The target is a winged helix-turn-helix domain-containing protein from Bifidobacterium, or possibly one domain of it: MDIQGAPRLIESPSGINIQLSPAEASLLKALCINPDRVFTRKELLMAAFSRDAGEGTIDTYVFYIRQKTVKGLIMTVRGKGYCLGNPMESDPI

The starting design is a 94-residue minibinder: SEEEVDPEDFEEAIEILDYVIENLESGNINNRAAMARFVTKMDNELTIEFLEILISYIRLRQKKKKLSEEDFEEFKKEFQELKEKVEKKKKQNQ

Predicted structure:
Amino acid sequence: MDIQGAPRLIESPSGINIQLSPAEASLLKALCINPDRVFTRKELLMAAFSRDAGEGTIDTYVFYIRQKTVKGLIMTVRGKGYCLGNPMESDPI
Amino acid sequence: SEEEVDPEDFEEAIEILDYVIENLESGNINNRAAMARFVTKMDNELTIEFLEILISYIRLRQKKKKLSEEDFEEFKKEFQELKEKVEKKKKQNQ
């Protein structure tokens, strides 16, 4: 019996199922709302977390998202923070 | 005010889902725009589902040079199921 409300990712030959934790989803959503904006770590903390976490938490969750998804989904802007990337879904095959 | 959700937001979310479904095989999808627009229109639960499916599709596209017909049908099914959830919520908010 499946847990209701949980998204069911496609069981393909690759077997890839992406499931974002609430914190990962909140962080990604914050980036998506303003896709052209570079967010500071403090801004992402305020948007996605309860302010109790340190700024290093953002780096950790960006790492987690990148491991689950694709590297180009979140872009690092050195010295400033992070922004939504443009992952290569149309990679010149 | 008893109506918190704009009915037009459900319609826009459905349009985004149809757009994605129609272009899964071609891959001609503006993924950034689709993510941004869906996130601004739908609640947290539906947004998470949309992102998980779309990002899975992107990841698989990056891993494989060419997706199989079975791959496309499986993603189409997932987006269609999400569309049904959106339509159900739209009716419940009428």

The site combines a helical face of the target (Ala25, Leu28, Lys29, Cys32, Ile33) with a hydrophobic patch (Ile18, Val70, Leu73, Leu84). Loops around Pro35 and Gly85 offer backbone groups for hydrogen bonding. The binder meets this surface mainly with its second and third helices.

All structures and changes in binding described here are computed, not measured. Each candidate is built from the best design so far, called the reference, and compared with it.

## Positions 36 and 56

The first candidate changes binder alanine 36 to lysine and serine 56 to proline. Ala36, in helix 2, rests against the target's Pro35, while Ser56, in helix 3, only grazes its Ile18.

The pair is a probable impairment to binding and is dropped. Lys36 still meets Pro35, and Pro56 lies against Ile18, but the binder's Met35 loses the target's Leu84. Proline lacks the amide hydrogen that a helix relies on and may strain helix 3, though either replacement could be responsible.

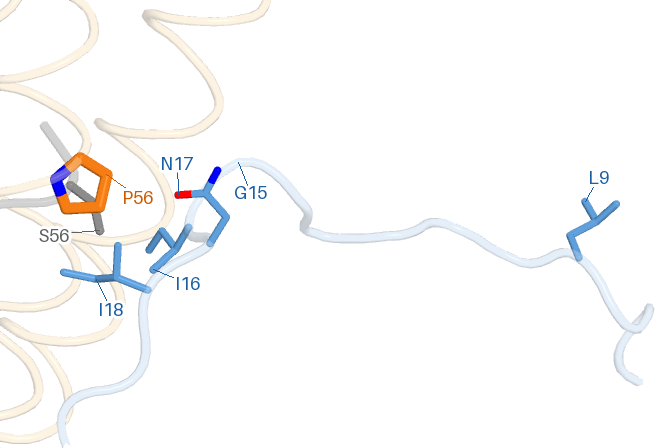
Binder serine 56 to proline near target Ile16, Asn17 and Ile18, with the old side chain gray, the new one orange and target residues blue. Only one of the repeated predictions is pictured each time, with dashes for its possible hydrogen bonds; some don't hold up in repeat predictions, and the text doesn't count them.

## Position 49

Binder glutamate 49 to alanine shortens a helix 3 side chain that has no lasting contact with the target.

According to the structural model, binding is unaffected, so the reference stands. Ala49 makes no contact either, which suggests that this position contributes little.

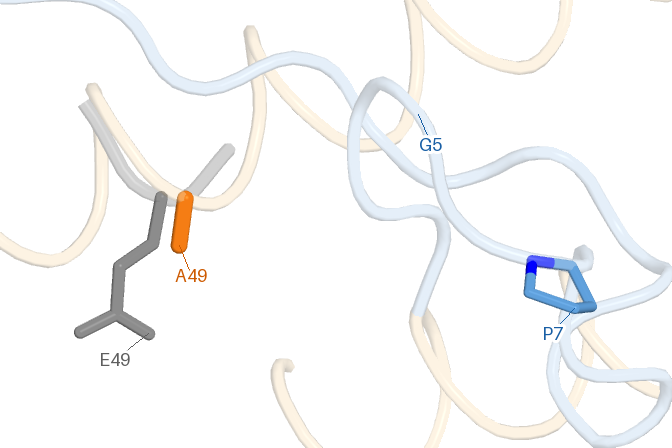
Binder glutamate 49 to alanine, with target Gly5 and Pro7.

## Position 75

In helix 4, the binder's phenylalanine 75 to leucine replaces a ring that has no consistent partner on the target.

All told, this variant is predicted to bind no differently and is set aside. Leu75 and the neighboring Glu74 both reach the target's Ile16, but these peripheral contacts apparently add little.

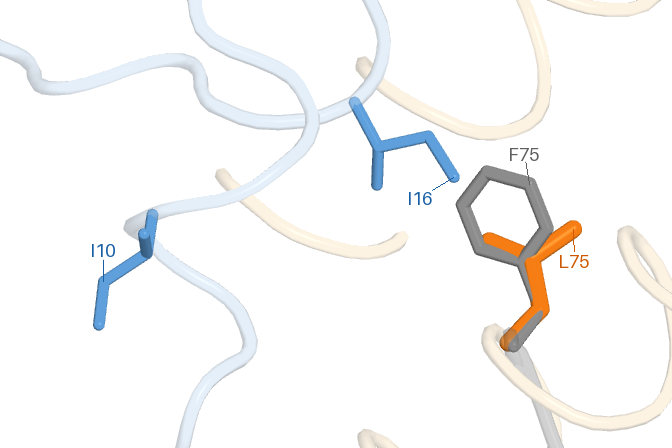
Binder phenylalanine 75 to leucine, with target Ile10 and Ile16.

## Positions 35 and 39

This candidate takes binder methionine 35 to glutamine and valine 39 to threonine, both in helix 2. Met35 nestles among the target's Cys32, Leu73 and Leu84, and Val39 covers its Lys29, Cys32 and Ile33.

The computed verdict is worsened binding, and neither is kept. Gln35 only skims its three partners, and Thr39 loses Ile33. Polar groups pay a price for leaving water, which this largely nonpolar surface probably cannot repay. The share of each replacement is unknown.

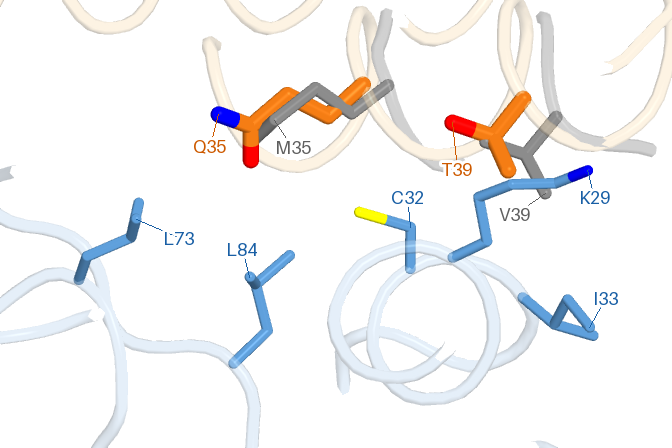
Binder methionine 35 to glutamine and valine 39 to threonine, with target Lys29, Cys32, Ile33, Leu73 and Leu84.

## Positions 39 and 45

Binder valine 39 to isoleucine comes with glutamate 45 to phenylalanine. Val39 touches the target's Lys29, Cys32 and Ile33, whereas Glu45, in helix 3, has no regular partner.

The result is likely a poorer binder than the reference, which stays. Ile39 loses Ile33 despite being larger, and Phe45 finds nothing to hold. The fit at 39 may depend on shape as well as hydrophobicity, or an exposed ring at 45 may be the liability.

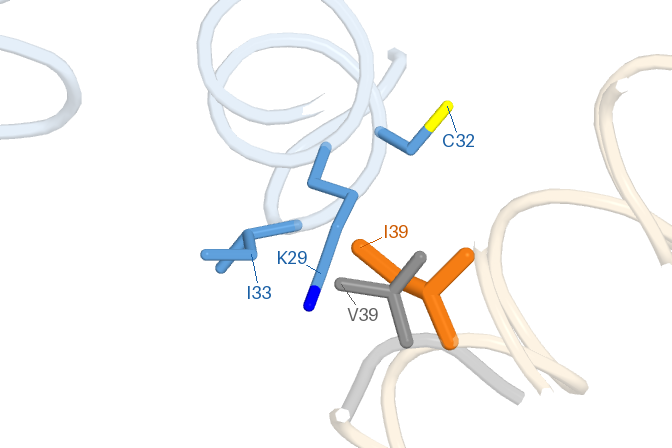
Binder valine 39 to isoleucine, with target Lys29, Cys32 and Ile33.

## Position 55

Binder isoleucine 55 to valine trims one carbon from a helix 3 side chain seated against the target's Ile18, Thr69 and Leu73.

The candidate is expected to grip the target just as firmly, and Ile55 is retained. Valine reaches the same three residues, so either branched hydrophobe seems adequate. Elsewhere, the binder's Glu78 gains a salt bridge to target Arg8, and its Arg32 loses two hydrogen bonds to the target's backbone.

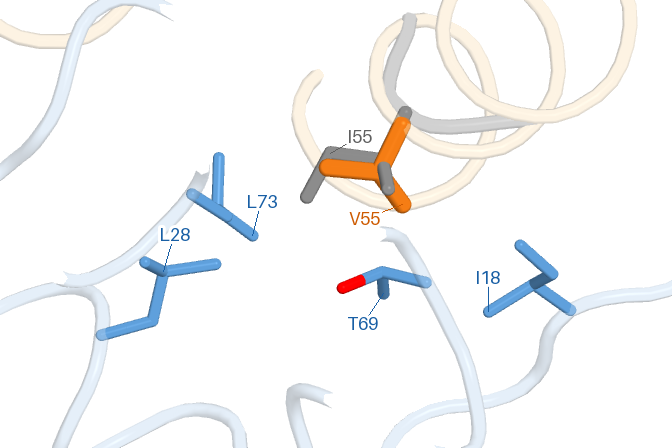
Binder isoleucine 55 to valine, with target Ile18, Leu28, Thr69 and Leu73.

## Position 74

Binder glutamate 74 to serine removes a charge from helix 4, where it just brushes the target's Ser12.

For binding, this is a probable wash, and the reference is unchanged. Ser74 has the same faint contact, so there was presumably little to lose.

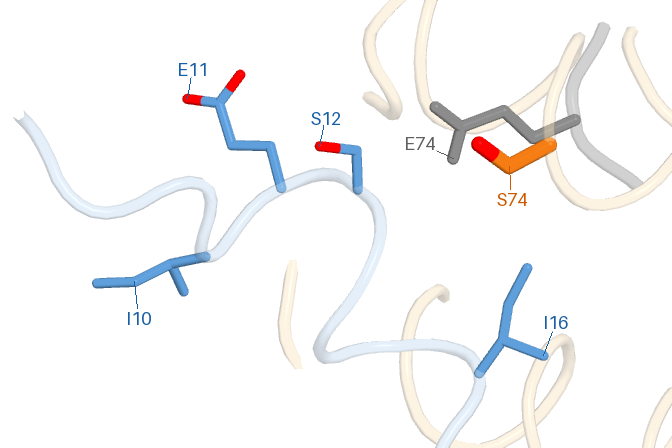
Binder glutamate 74 to serine, with target Ile10, Glu11, Ser12 and Ile16.

## Position 32

Next comes binder arginine 32 to leucine, in helix 2. Arg32 hydrogen-bonds to the backbone of target Pro35, Leu84 and Gly85, forms a salt bridge with Asp36, and lies against Pro35, Gly85 and Asn86.

In the model, the replacement decreases binding, so it is discarded. Leu32 touches Pro35, Leu84 and Asn86 but makes none of the polar bonds. The likely problem is that it covers backbone carbonyls without offering them a hydrogen-bond donor.

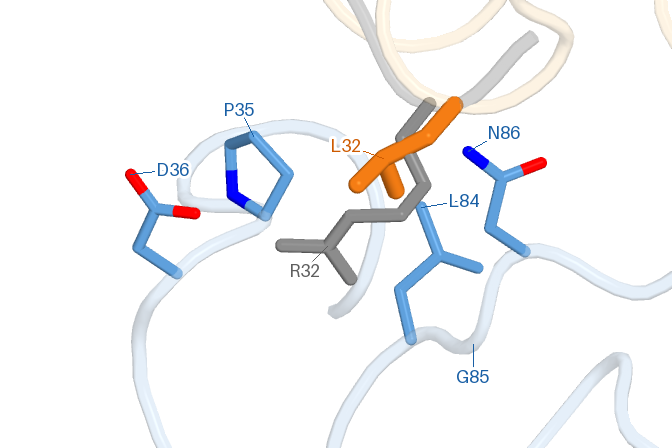
Binder arginine 32 to leucine, with target Pro35, Asp36, Leu84, Gly85 and Asn86.

## Positions 52 and 78

Two binder charges are reversed: glutamate 52 to lysine and glutamate 78 to arginine. Glu52, in helix 3, rests on the target's Leu20 and hydrogen-bonds to its backbone. Glu78, in helix 4, has no stable contact.

Overall, this variant is predicted to bind far more weakly and is dropped. The binder shifts on the target, and Lys52 touches Leu20 without the hydrogen bond, while Arg78 bonds to target Asn17. A carboxylate can accept a bond from a backbone amide and a lysine side chain cannot, which makes position 52 a plausible, though unproven, cause.

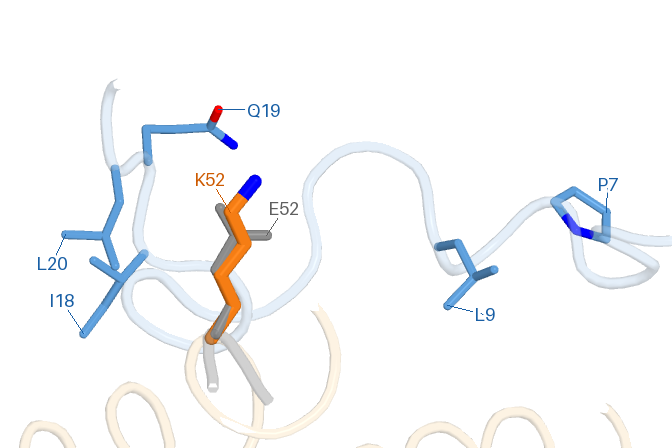
Binder glutamate 52 to lysine, with target Ile18, Gln19 and Leu20.

## Positions 36 and 78

Here binder alanine 36 to serine is paired with glutamate 78 to glutamine. Ala36 leans on the target's Pro35, and Glu78 has no fixed partner.

Binding is computed to improve, and this candidate becomes the reference. Ser36 keeps Pro35 and adds a hydrogen bond to the backbone of target Cys32, while Gln78 bonds to target Asn17. The binder's Ser56 also settles against Asn17 and bonds to the backbone of Ile18. Neutral polar groups seem to suit these spots, but the gain cannot be assigned to either replacement alone.

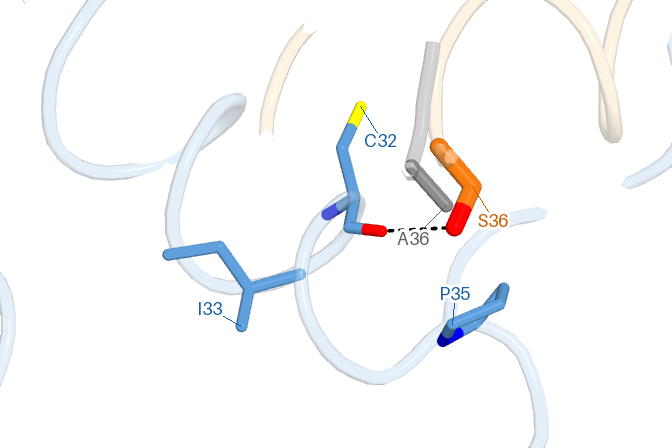
Binder alanine 36 to serine, with target Cys32, Ile33 and Pro35.

## Position 51

Binder leucine 51 to phenylalanine enlarges a helix 3 residue that sits on the target's Leu28.

The candidate is likely on par with the reference, so leucine stays. The ring extends to target Lys29 and Cys32, while the binder's Gln62 loses target Met88. There appears to be room for bulk here, but no net reward for it.

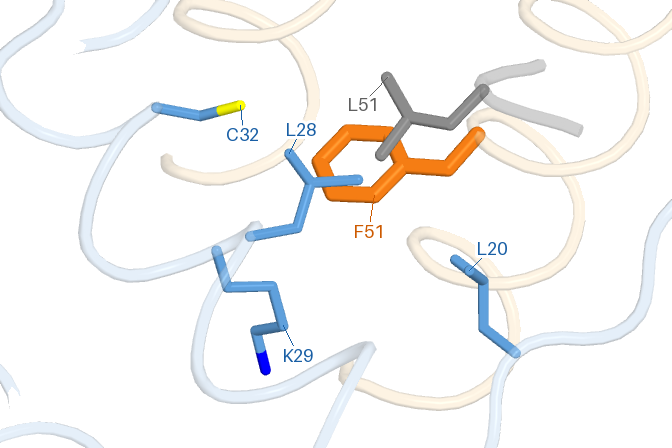
Binder leucine 51 to phenylalanine, with target Leu28, Lys29 and Cys32.

## Positions 32 and 70

Binder arginine 32 to histidine comes with glutamate 70 to proline. In the current reference, Arg32 bonds to the backbone of target Pro35 and Gly85 and pairs with Asp36. Glu70, in helix 4, has no sustained contact.

The modelled grip is as firm as before, and neither replacement is adopted. His32 loses the salt bridge but bonds to the backbone of Leu84 and Gly85, while Pro70 stays clear of the target. Set beside Leu32, this suggests that hydrogen bonding matters more than charge, although a new bond from binder Asn31 to target Met88 may also compensate.

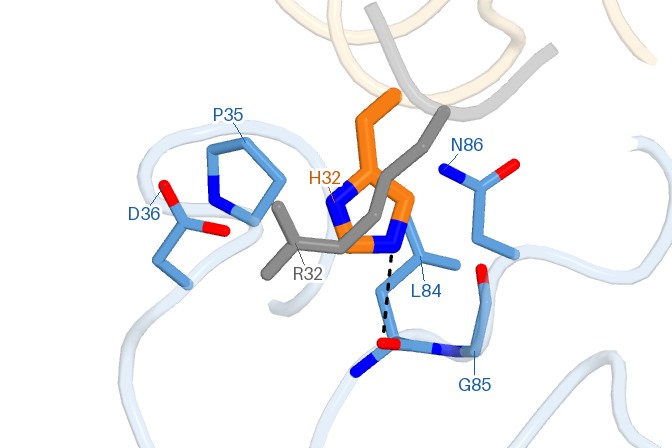
Binder arginine 32 to histidine, with target Pro35, Asp36, Leu84, Gly85 and Asn86.

## Position 44

Binder asparagine 44 to lysine alters a helix 3 residue that hydrogen-bonds to the target's Lys29.

This is probably neutral for binding, and Asn44 remains. Lys44 makes only glancing contact with target Ser26 and Lys29. The lost bond seems to be worth little, perhaps because water can take its place.

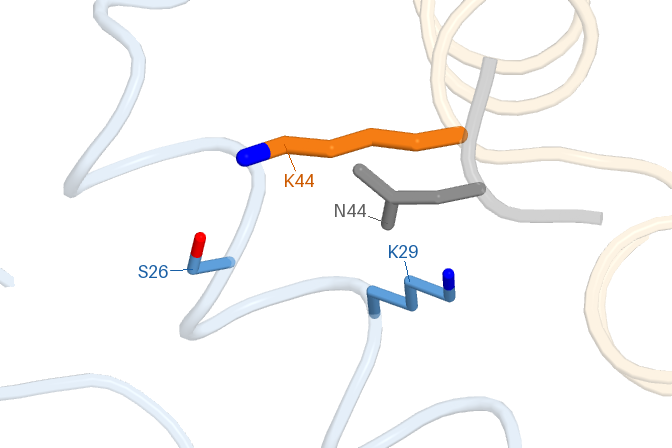
Binder asparagine 44 to lysine, with target Ser26 and Lys29.

## Position 61

Binder arginine 61 to methionine uncharges a helix 3 side chain that lies against the target's Met88.

The structural model shows no change in binding, so the reference holds. Met61 has no persistent contact, implying that the original one was dispensable.

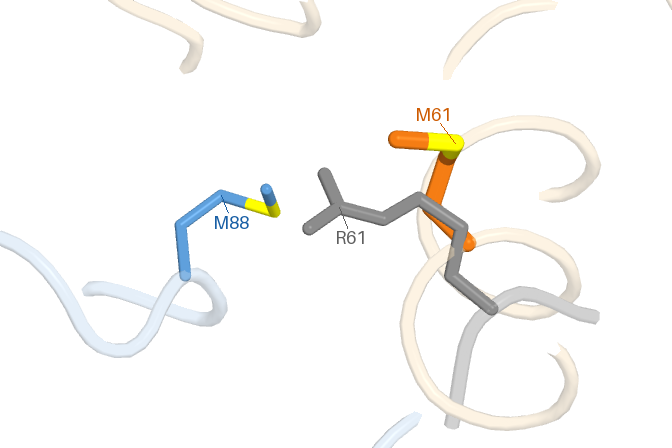
Binder arginine 61 to methionine, with target Met88.

## Position 32 again

Binder arginine 32 to lysine changes the shape of the positive group that pairs with the target's Asp36 and bonds to the backbone of its Pro35 and Gly85.

On balance, the variant is predicted to bind more strongly, and it becomes the reference. Lys32 keeps the salt bridge, the Pro35 bond and the surrounding packing. The Gly85 bond disappears, but the binder's own backbone now bonds to target Asn86. The slimmer side chain may let helix 2 sit more comfortably against this loop while still supplying a donor.

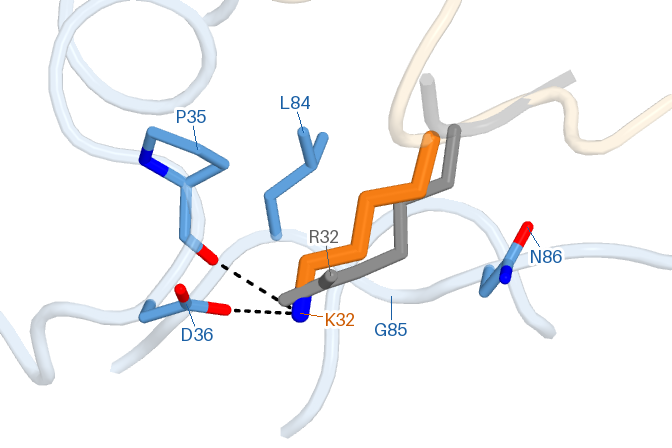
Binder arginine 32 to lysine, with target Pro35, Asp36, Leu84, Gly85 and Asn86.

## Position 31

Binder asparagine 31 to alanine removes a helix 2 amide that hydrogen-bonds to the target's Glu89 and the backbone of its Pro87.

Predicted binding holds steady, and the replacement is not carried forward. Ala31 rests on Pro87 and bonds through its backbone to target Asn86, while binder Val39 regains target Ile33. These contacts may offset the lost ones.

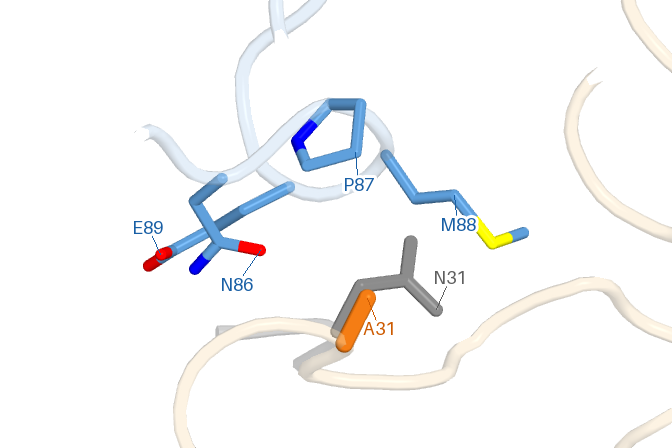
Binder asparagine 31 to alanine, with target Asn86, Pro87, Met88 and Glu89.

## Position 62

Binder glutamine 62 to lysine adds a charge to helix 3, where Gln62 touches the target's Val70 and bonds to the backbone of its Met88.

This binder is likely a match for the reference, which is kept. Lys62 still meets Val70 and bonds to the backbone of target Pro87 instead. Either long polar side chain seems able to serve, with some reshuffling of nearby packing.

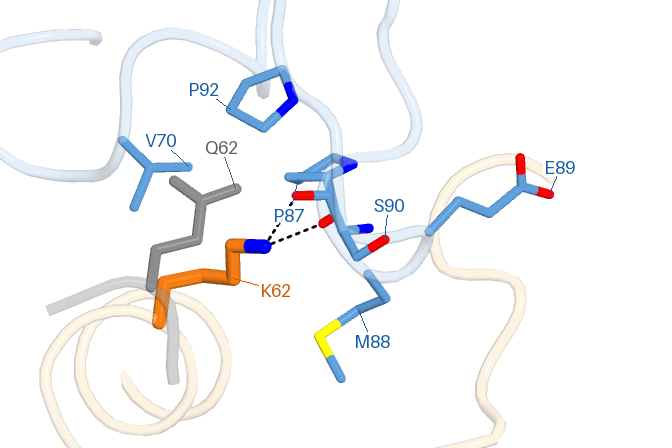
Binder glutamine 62 to lysine, with target Val70, Pro87, Met88 and Glu89.

## Positions 30 and 58

This candidate combines binder asparagine 30 to threonine with isoleucine 58 to tryptophan. Asn30, in the loop before helix 2, hydrogen-bonds to the target's Asn86. Ile58, in helix 3, fits against its Val70, Pro87 and Glu89.

The pair is expected to loosen the grip and is not kept. Thr30 loses contact, while Trp58 spreads over target Val70, Leu73, Pro87 and Met88. The missing hydrogen bond, crowding by the large ring, or both could explain the decline.

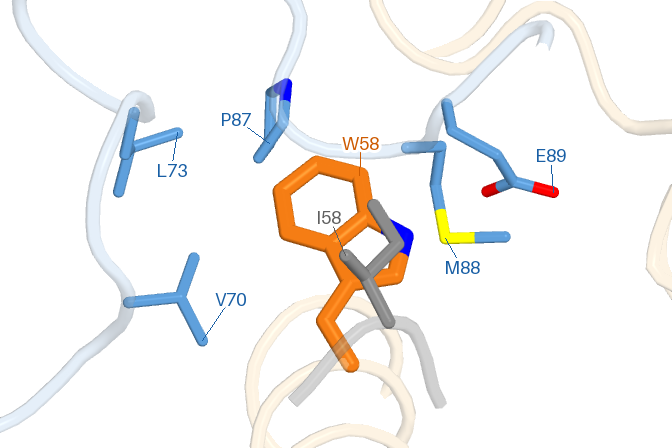
Binder isoleucine 58 to tryptophan, with target Val70, Leu73, Pro87, Met88 and Glu89.

## The resulting design

The best design carries alanine 36 to serine, glutamate 78 to glutamine and arginine 32 to lysine. It is predicted to bind better than the starting design, and its interface is modelled with confidence.

Its sequence is: SEEEVDPEDFEEAIEILDYVIENLESGNINNKAAMSRFVTKMDNELTIEFLEILISYIRLRQKKKKLSEEDFEEFKKQFQELKEKVEKKKKQNQ

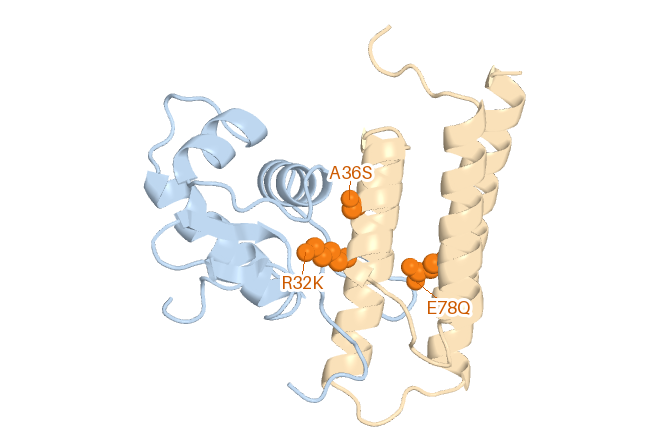
The whole final complex, with the target pale blue, the binder pale orange and side chains that differ from the start as orange spheres.

## What this target wants

The predictions favor a nonpolar center bordered by hydrogen bonds, many of them to the target's backbone. Binder Met35, Val39, Leu51, Ile55 and Ile58 cover the surface formed by target Leu28, Cys32, Val70, Leu73 and Leu84. Phenylalanine at 51 and valine at 55 are tolerated without benefit.

At binder position 32, the models prefer a hydrogen-bond donor facing target Pro35 and Asp36, with lysine the best tried and leucine unfavorable. They also favor Ser36 and Gln78 as a pair, bonding to target Cys32 and Asn17. Glu52 and Asn30 are worth preserving for their bonds to target Leu20 and Asn86. Binder positions 31, 44, 49, 61, 62, 74 and 75 each accept the one alternative tried.

The computed setbacks advise against polar residues at 35 and 39, proline at 56, added bulk at 39 or 58, and especially reversing the charges at 52 and 78. Each of these warnings comes from a double replacement, so none convicts a single residue.